Sequence swaps in a minibinder against a lipoyl-binding domain-containing protein

The target was a bacterial lipoyl-binding domain-containing protein.

Target sequence: MHSTVSRVAVEVGDSVKAGDVVIVLEAMKMEYTVTSPYAGVVTGLPAAEGSTVEGGAILAVIEEKDEQ

Starting binder sequence: SNPNRVEIGLGPEGFMQNIILPNFSKKIEESDDPDKMLIVVKKMLDEVRKQMIKEIKEEVKSEKERKRLIKETEEQAKIVSKKLEKVAEKKKNQ

Predicted structure:
């Protein structure tokens, strides 16, 4: 689905917790929060804020880590 | 290697499971009337399914790939619909 990355709330290298917002998308005139499913570190953010993305695009890569 | 890696993406499974399901579940969980909200989010899910299929038909040139992606989109929408029903049932029992 064609979407616009309206906000990137994190940077590569950031630690996140389950439920933390990573990206906000706009699609079909609706806003969707993209949250981390678990605690981890953001290791990839291929889509830039303000860009449009196509079906199949990867938005974020998160590596799960237990609290050290 | 790191076995606990997730890619959040816009493929049919990724979008439906990792984006649509959590966003629509939150609407149900925050609702005072989960049965009514379930009806609302199911209608929203149907609109998402239709738009995804429309985009696949317009943009994917391989007939084989179109059929595969449409089938996957329909399957994922059914899975998400059933999961949303469970979210609403759980909310009602609180």
């Amino acid at each position: 689905m064609h979407s616009t990355v309206s906000r990137v709330a994190v940077e590569v290298g950031d630690s996140v917790k389950a439920g933390d917002v990573v990206i906000v998308l706009e699609a079909m005139k609706m806003e969707y929060t993209v949250t981390s499913p678990y605690a981890g570190v953001v290791t990839g953010l291929p889509a830039a804020e303000g860009s449009t993305v196509e079906g199949g695009a990867i938005l974020a890569v998160i590596e799960e880590k237990d609290e050290q | 290697s790191n076995p606990n890696r997730v890619e959040i993406g816009l493929g049919p499974e990724g979008f439906m499971q990792n984006i649509i399901l959590p966003n629509f579940s939150k609407k149900i969980e925050e609702s005072d009337d989960p049965d009514k909200m379930l009806i609302v989010v199911k209608k929203m899910l149907d609109e998402v399914r239709k738009q995804m299929i429309k985009e696949i038909k317009e943009e994917v040139k391989s007939e084989k790939e179109r059929k595969r992606l449409i089938k996957e989109t329909e399957e994922q929408a059914k899975i998400v619909s059933k999961k949303l029903e469970k979210v609403a049932e759980k909310k009602k029992n609180q």

All structures and binding outcomes described here were predicted by computation, and none was measured.

Trial 1. Binding after the swap of N to M at position 4 was predicted to be weaker. This binder loop residue kept its backbone hydrogen bonds to target Y38 and E64, but no longer rested against E64. A small polar amide may have suited that acidic neighbor better than a hydrophobic chain did. The starting design was retained.

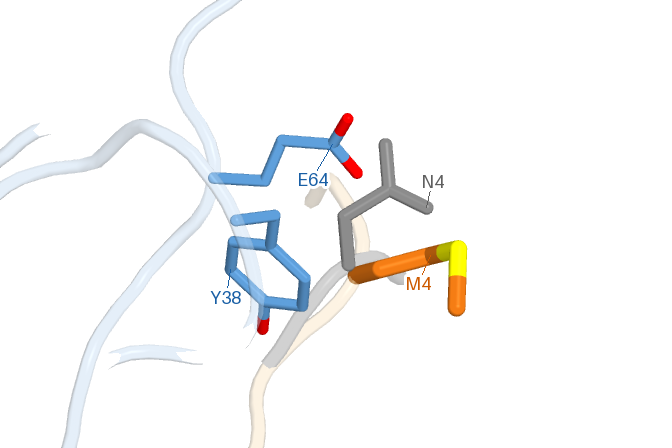
N to M at binder position 4, with the old side chain in gray, the new one in orange, and target Y38 and E64 in blue. These views use one predicted model apiece and draw its polar contacts as dashes; only those that persist from model to model count as bonds in the text.

Trial 2. The binder with P to K at position 3 and G to N at position 9 was a stronger predicted hit than the starting design. Loop residue K3 grazed target E64 and D66, where proline had made no steady contact. In the binder's strand, N9 packed against target I58, which glycine had only brushed. Either charge attraction or the added packing could have helped, and both swaps were carried forward.

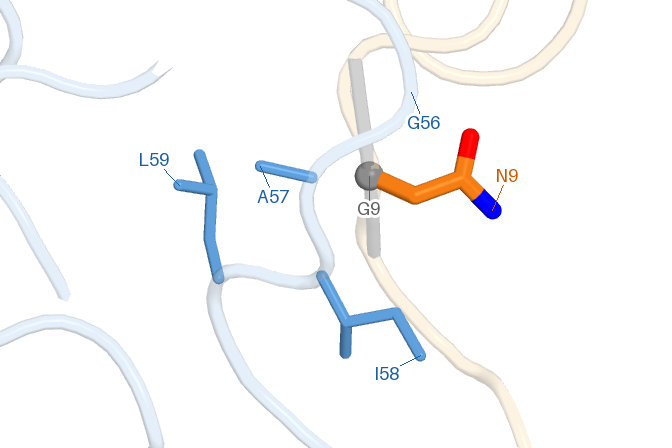
G to N at binder position 9, with target G56, A57, I58 and L59.

Trial 3. With V to K at position 6, N to D at position 23 and E to R at position 55, the best design so far was predicted to remain much the better binder. Binder V6 had lain against target P37 and Y38, N23 in the first helix had hydrogen-bonded to target T33, and E55 in the second helix to the backbone of target M1 and H2. Each swap altered the charge at a contact, but the variant could not be placed reliably on the target, leaving the cause unresolved.

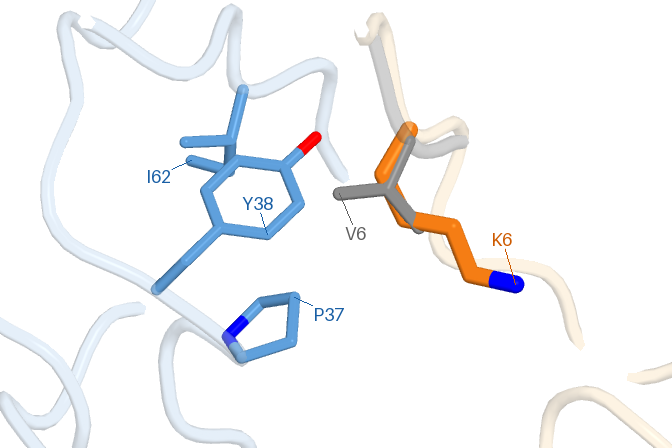
V to K at binder position 6, with target P37, Y38 and I62.

Trial 4. When I to T at position 19 was modeled, the complex was destabilized. From the binder's first helix, isoleucine had covered target Y32 and V34, whereas threonine reached only Y32. Among shifts in the strand, binder V6 also lost target P37. The smaller, more polar side chain probably left a hydrophobic patch incompletely covered.

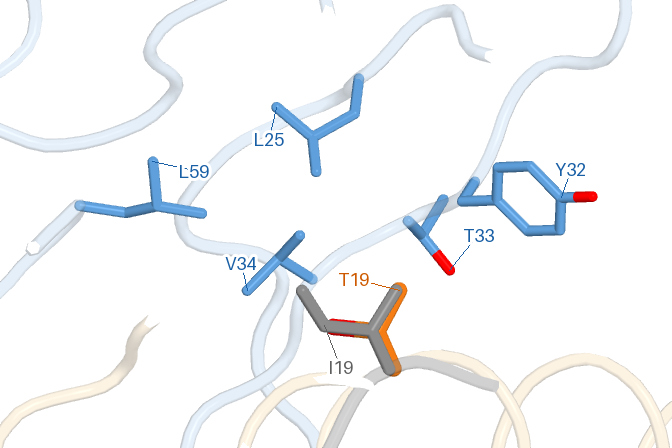
I to T at binder position 19, with target L25, Y32, T33, V34 and L59.

Trial 5. Once the binder acquired K to R at position 3, R to M at position 5 and N to Y at position 23, the predicted complex was far less stable. Binder R5 had contacted target Y38, V61 and E63, while N23 had sat against target Y32 and bonded to T33. Tyrosine may have been too bulky for the latter site, but no dependable binding arrangement emerged, and the three effects could not be separated.

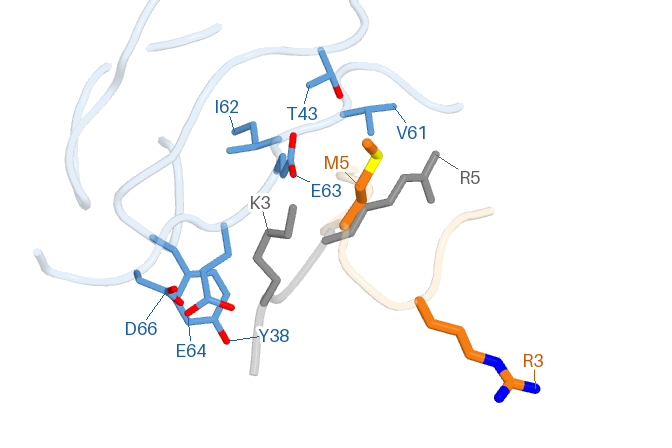
R to M at binder position 5 and K to R at position 3, with target residues including Y38, V61, E63, E64 and D66.

Trial 6. Predicted binding after I to L at position 20 was about the same. Both side chains leaned on target Y32 from the binder's first helix, which suggested that the site accepted either aliphatic shape. Binder V6 gained contact with target I62 without evident benefit, and the swap was not kept.

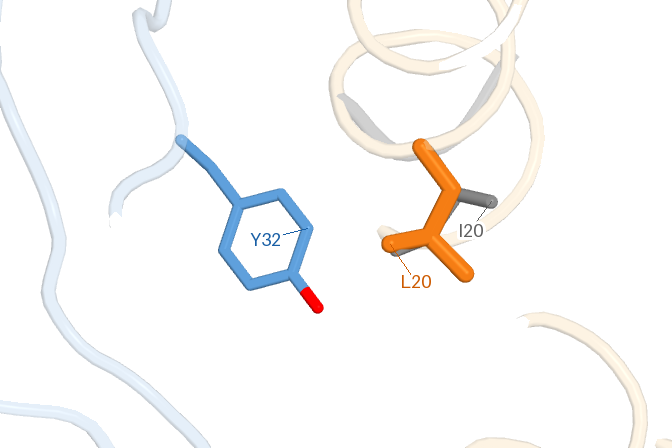
I to L at binder position 20, beside target Y32.

Trial 7. The binder with R to M at position 5, L to E at position 10 and E to D at position 55 was a weaker predicted hit than the best design so far. Loop residue L10 had nestled among target V53, G55, G56 and L59, with backbone hydrogen bonds to G56 and A57; glutamate merely skimmed G56. Binder M5 retained only target V61, while D55 still reached target M1 and H2. Placing a charge in the leucine's hydrophobic site was a plausible cause, though it was not tested alone.

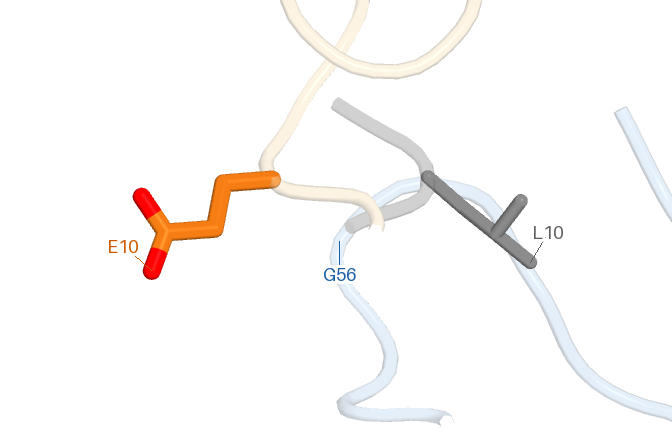
L to E at binder position 10, near target G56, with the old binder superimposed on the new pose.

Trial 8. With S to F at position 1, the best design so far was expected to remain the better binder. Serine at the binder's tip had made no lasting contact, and phenylalanine only brushed target D66. An aromatic ring offered little to an acidic neighbor, but so marginal a contact did not explain the loss.

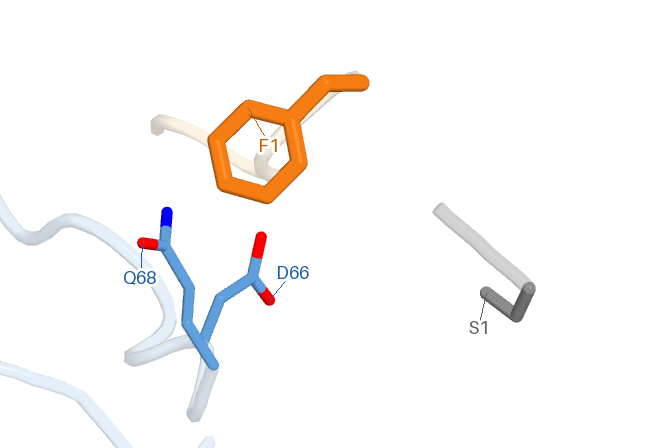
S to F at binder position 1, near target D66 and Q68, with the old binder superimposed on the new pose.

Trial 9. When Q to F at position 51 was modeled, the stability of the complex was essentially unaffected. In the binder's second helix, both residues lay against target M1 and M28, and binder F15 now also reached M28. Although aromatic rings often pair well with methionine, no advantage appeared, and glutamine was retained.

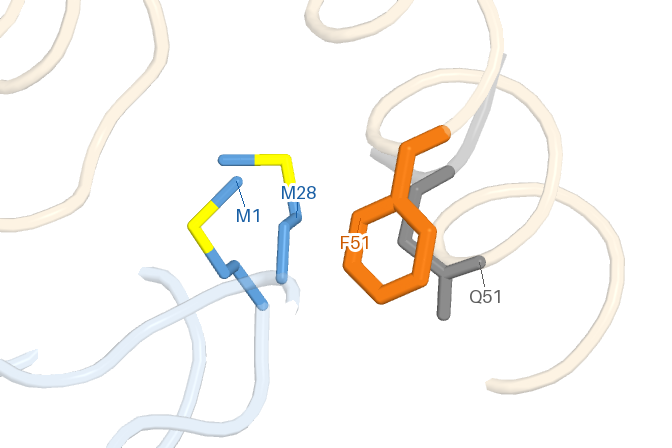
Q to F at binder position 51, with target M1 and M28.

Trial 10. Once the binder acquired V to L at position 6, I to M at position 8 and N to K at position 23, the complex was computed to be far less stable. Binder V6 and I8 had paired their backbones with target L59, A60 and I62 and set their side chains against target V34, P37 and Y38. Longer side chains might have disturbed that fit or the bonds from binder position 23 to target T33. The variant's position on the target was too uncertain to tell.

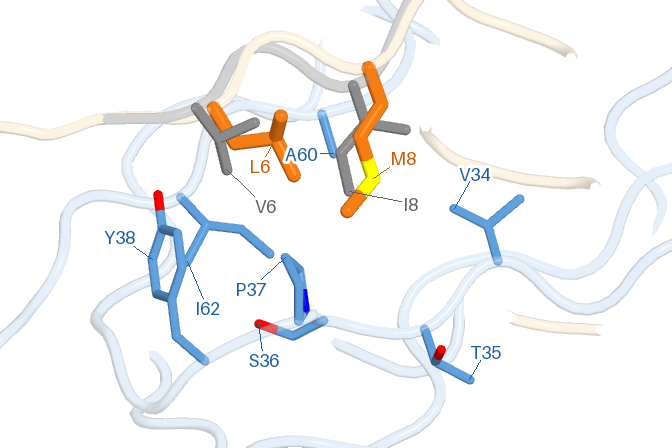
I to M at binder position 8 and V to L at position 6, with target residues including V34, P37, Y38, A60 and I62.

Trial 11. Binding after N to F at position 2, N to I at position 9 and I to L at position 20 was predicted to be weaker. Binder F2 found no stable partner. I9 added target G56 to its contact with I58, but neighboring binder L10 lost its packing against target G55 and G56. Because the position 20 swap had been neutral alone, the other two were the likelier causes.

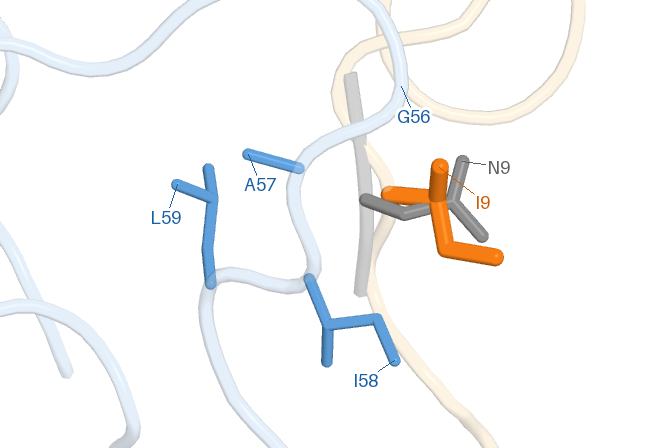
N to I at binder position 9, with target G56, A57, I58 and L59.

Trial 12. With N to H at position 4, I to M at position 8 and E to F at position 55, the best design so far remained the better predicted binder by a wide margin. Binder M8 spread beyond target V34 to T35, P37, A60 and I62. However, H4 kept only a backbone bond to target E64, and F55 lost the hydrogen bonds to target M1 and H2. Broader packing apparently did not compensate for the lost polar contacts, or itself reflected crowding.

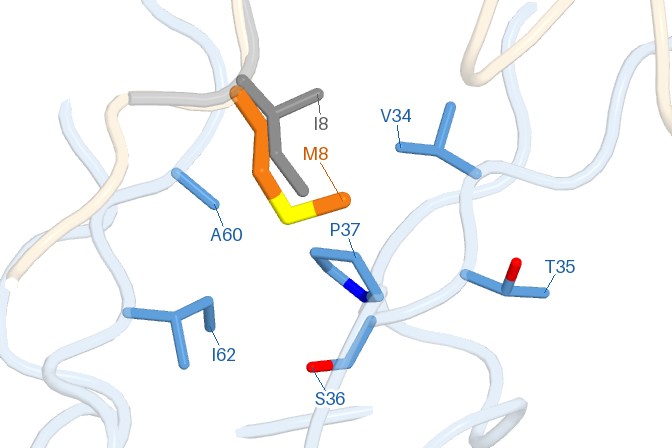
I to M at binder position 8, with target V34, T35, S36, P37, A60 and I62.

Trial 13. When Q to Y at position 51 was modeled, the complex was about as stable as before. Tyrosine stayed against target M28 but gave up M1. Together with the phenylalanine result, this suggested a tolerant position that gained nothing from a ring. The swap was not kept.

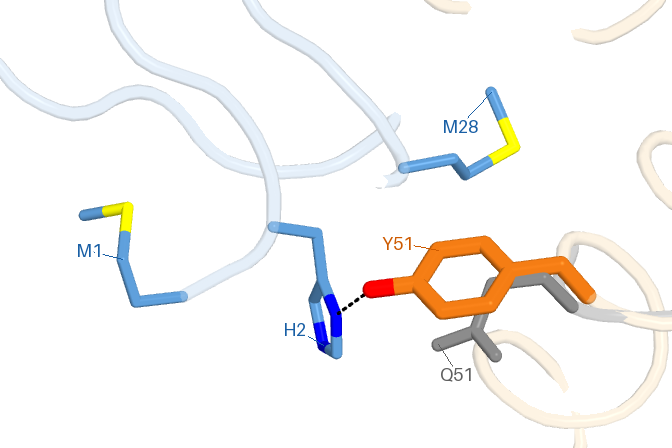
Q to Y at binder position 51, with target M1, H2 and M28.

Trial 14. Once the binder acquired K to F at position 3 and I to A at position 8, the predicted complex was much less stable. F3 settled against target E63. A8 touched target L59 but lost the contact with V34 and the backbone bonds to L59 and A60, while binder N9 and L10 also lost contacts. Alanine was probably too small to seat the strand, although a contribution from F3 could not be excluded.

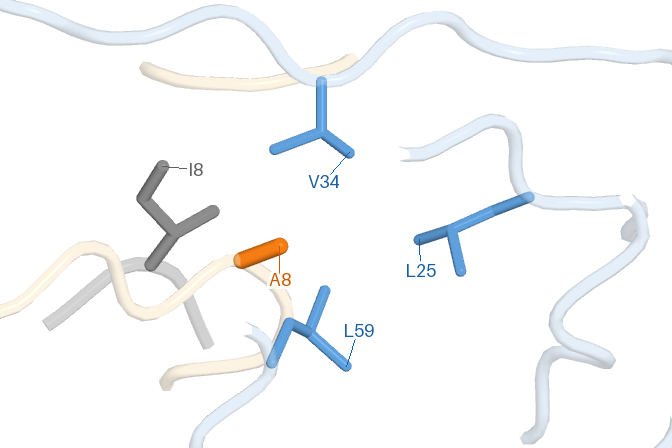
I to A at binder position 8, with target L25, V34 and L59 and the old binder superimposed on the new pose.

Trial 15. Binding after E to D at position 55 was predicted to be stronger. The shorter acid stayed against target M1 but gave up the hydrogen bonds to the M1 and H2 backbone. Elsewhere, binder K3 formed a salt bridge with target D66 and V6 gained target I62, while binder F24, Q51 and M52 lost contacts. The benefit may have come from a resettling of the whole binder, since the local contacts did not explain it. The swap was carried forward, and its result pointed to the other two swaps as the problem in trial 7.

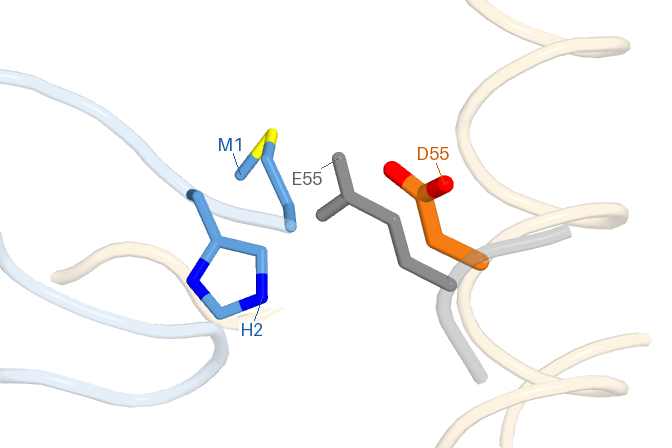
E to D at binder position 55, with target M1 and H2.

Trial 16. The binder with N to K at position 4, V to Y at position 6 and V to S at position 40 was a weaker predicted hit than the best design so far. K4 lacked asparagine's additional hydrogen bond to target E64, and Y6 lost its packing against target I62 and its backbone bond to Y38. The salt bridge from binder K3 also disappeared. Position 40 had no steady target contact with either residue, though serine might have weakened the binder's second helix. No single cause was isolated.

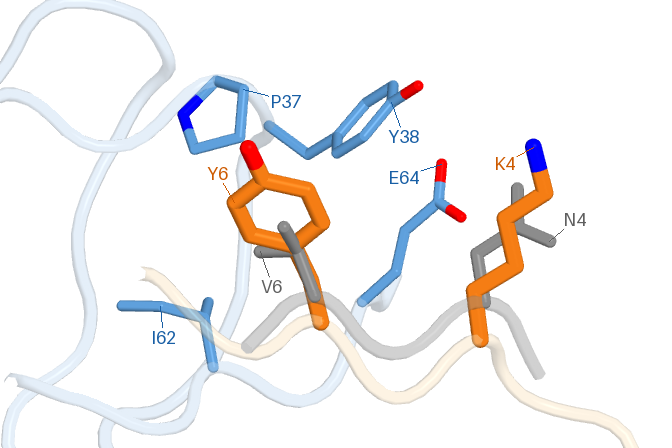
V to Y at binder position 6 and N to K at position 4, with target P37, Y38, I62 and E64.

Trial 17. With G to T at position 11, M to E at position 44 and S to D at position 62, the best design so far was outperformed in predicted binding. In the binder's loops, T11 only grazed target G56, as glycine had, and position 62 still made no steady contact. In the second helix, E44 gave up methionine's contact with target M30. The contacts did not account for the gain, and all three swaps were carried forward together.

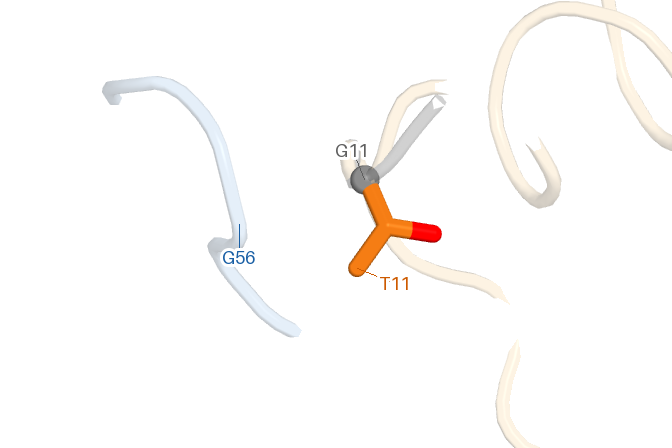
G to T at binder position 11, beside target G56.

Trial 18. When R to K at position 5 was modeled, the stability of the complex was largely unaffected. This binder strand residue kept its positive charge and its contact with target V61, exchanging packing against target E63 for a backbone hydrogen bond to Y38. The changes seemed to balance, and arginine was retained.

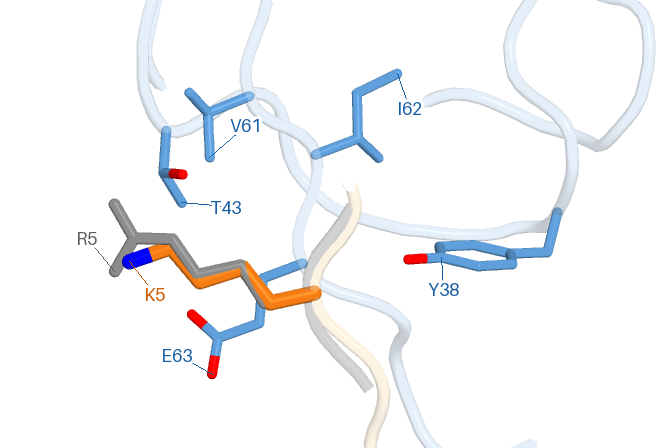
R to K at binder position 5, with target Y38, T43, V61, I62 and E63.

The best design overall came from trial 17. It had a confidently modeled interface and was predicted to bind far better than the start. It carried P to K at position 3, G to N at 9, G to T at 11, M to E at 44, E to D at 55 and S to D at 62.

Final binder sequence: SNKNRVEINLTPEGFMQNIILPNFSKKIEESDDPDKMLIVVKKELDEVRKQMIKDIKEEVKDEKERKRLIKETEEQAKIVSKKLEKVAEKKKNQ

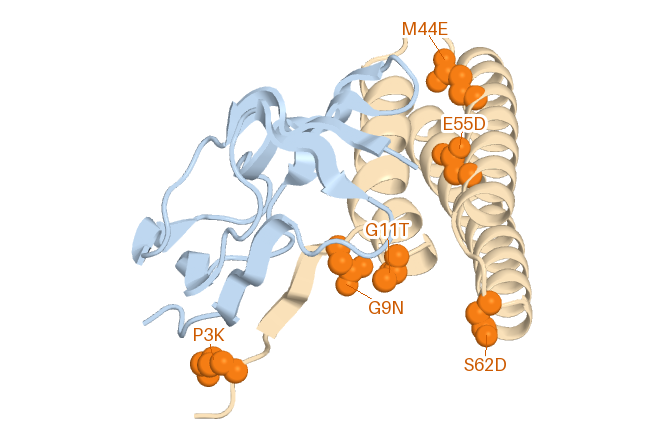
The whole final complex, with the target in pale blue, the binder in pale orange and the side chains that differ from the start as orange spheres.

The predictions favored a binder strand and its flanking loops bonded backbone to backbone along target G56 to E64, supported by branched hydrophobic side chains. Binder V6 lay against target P37, Y38 and I62, I8 against target V34, and L10 against target V53 and L59. Small amides accompanied them, with binder N4 at target E64 and N9 at target I58.

In the binder's helices, the predictions favored isoleucine over threonine at position 19 for covering target Y32 and V34, and accepted isoleucine or leucine at 20. They preferred aspartate to glutamate at 55, beside target M1, the only improvement traced to a single swap. Binder N23 hydrogen-bonded to target T33, and every variant replacing it fared far worse, always alongside other swaps. Position 5 accepted either arginine or lysine, and position 51 tolerated aromatic rings.

The predictions disfavored methionine at binder position 4 and phenylalanine at position 1. On the less direct evidence of combined swaps, they also argued against adding charge at 6 or 10, enlarging the side chain at 6, and shortening or lengthening the one at 8.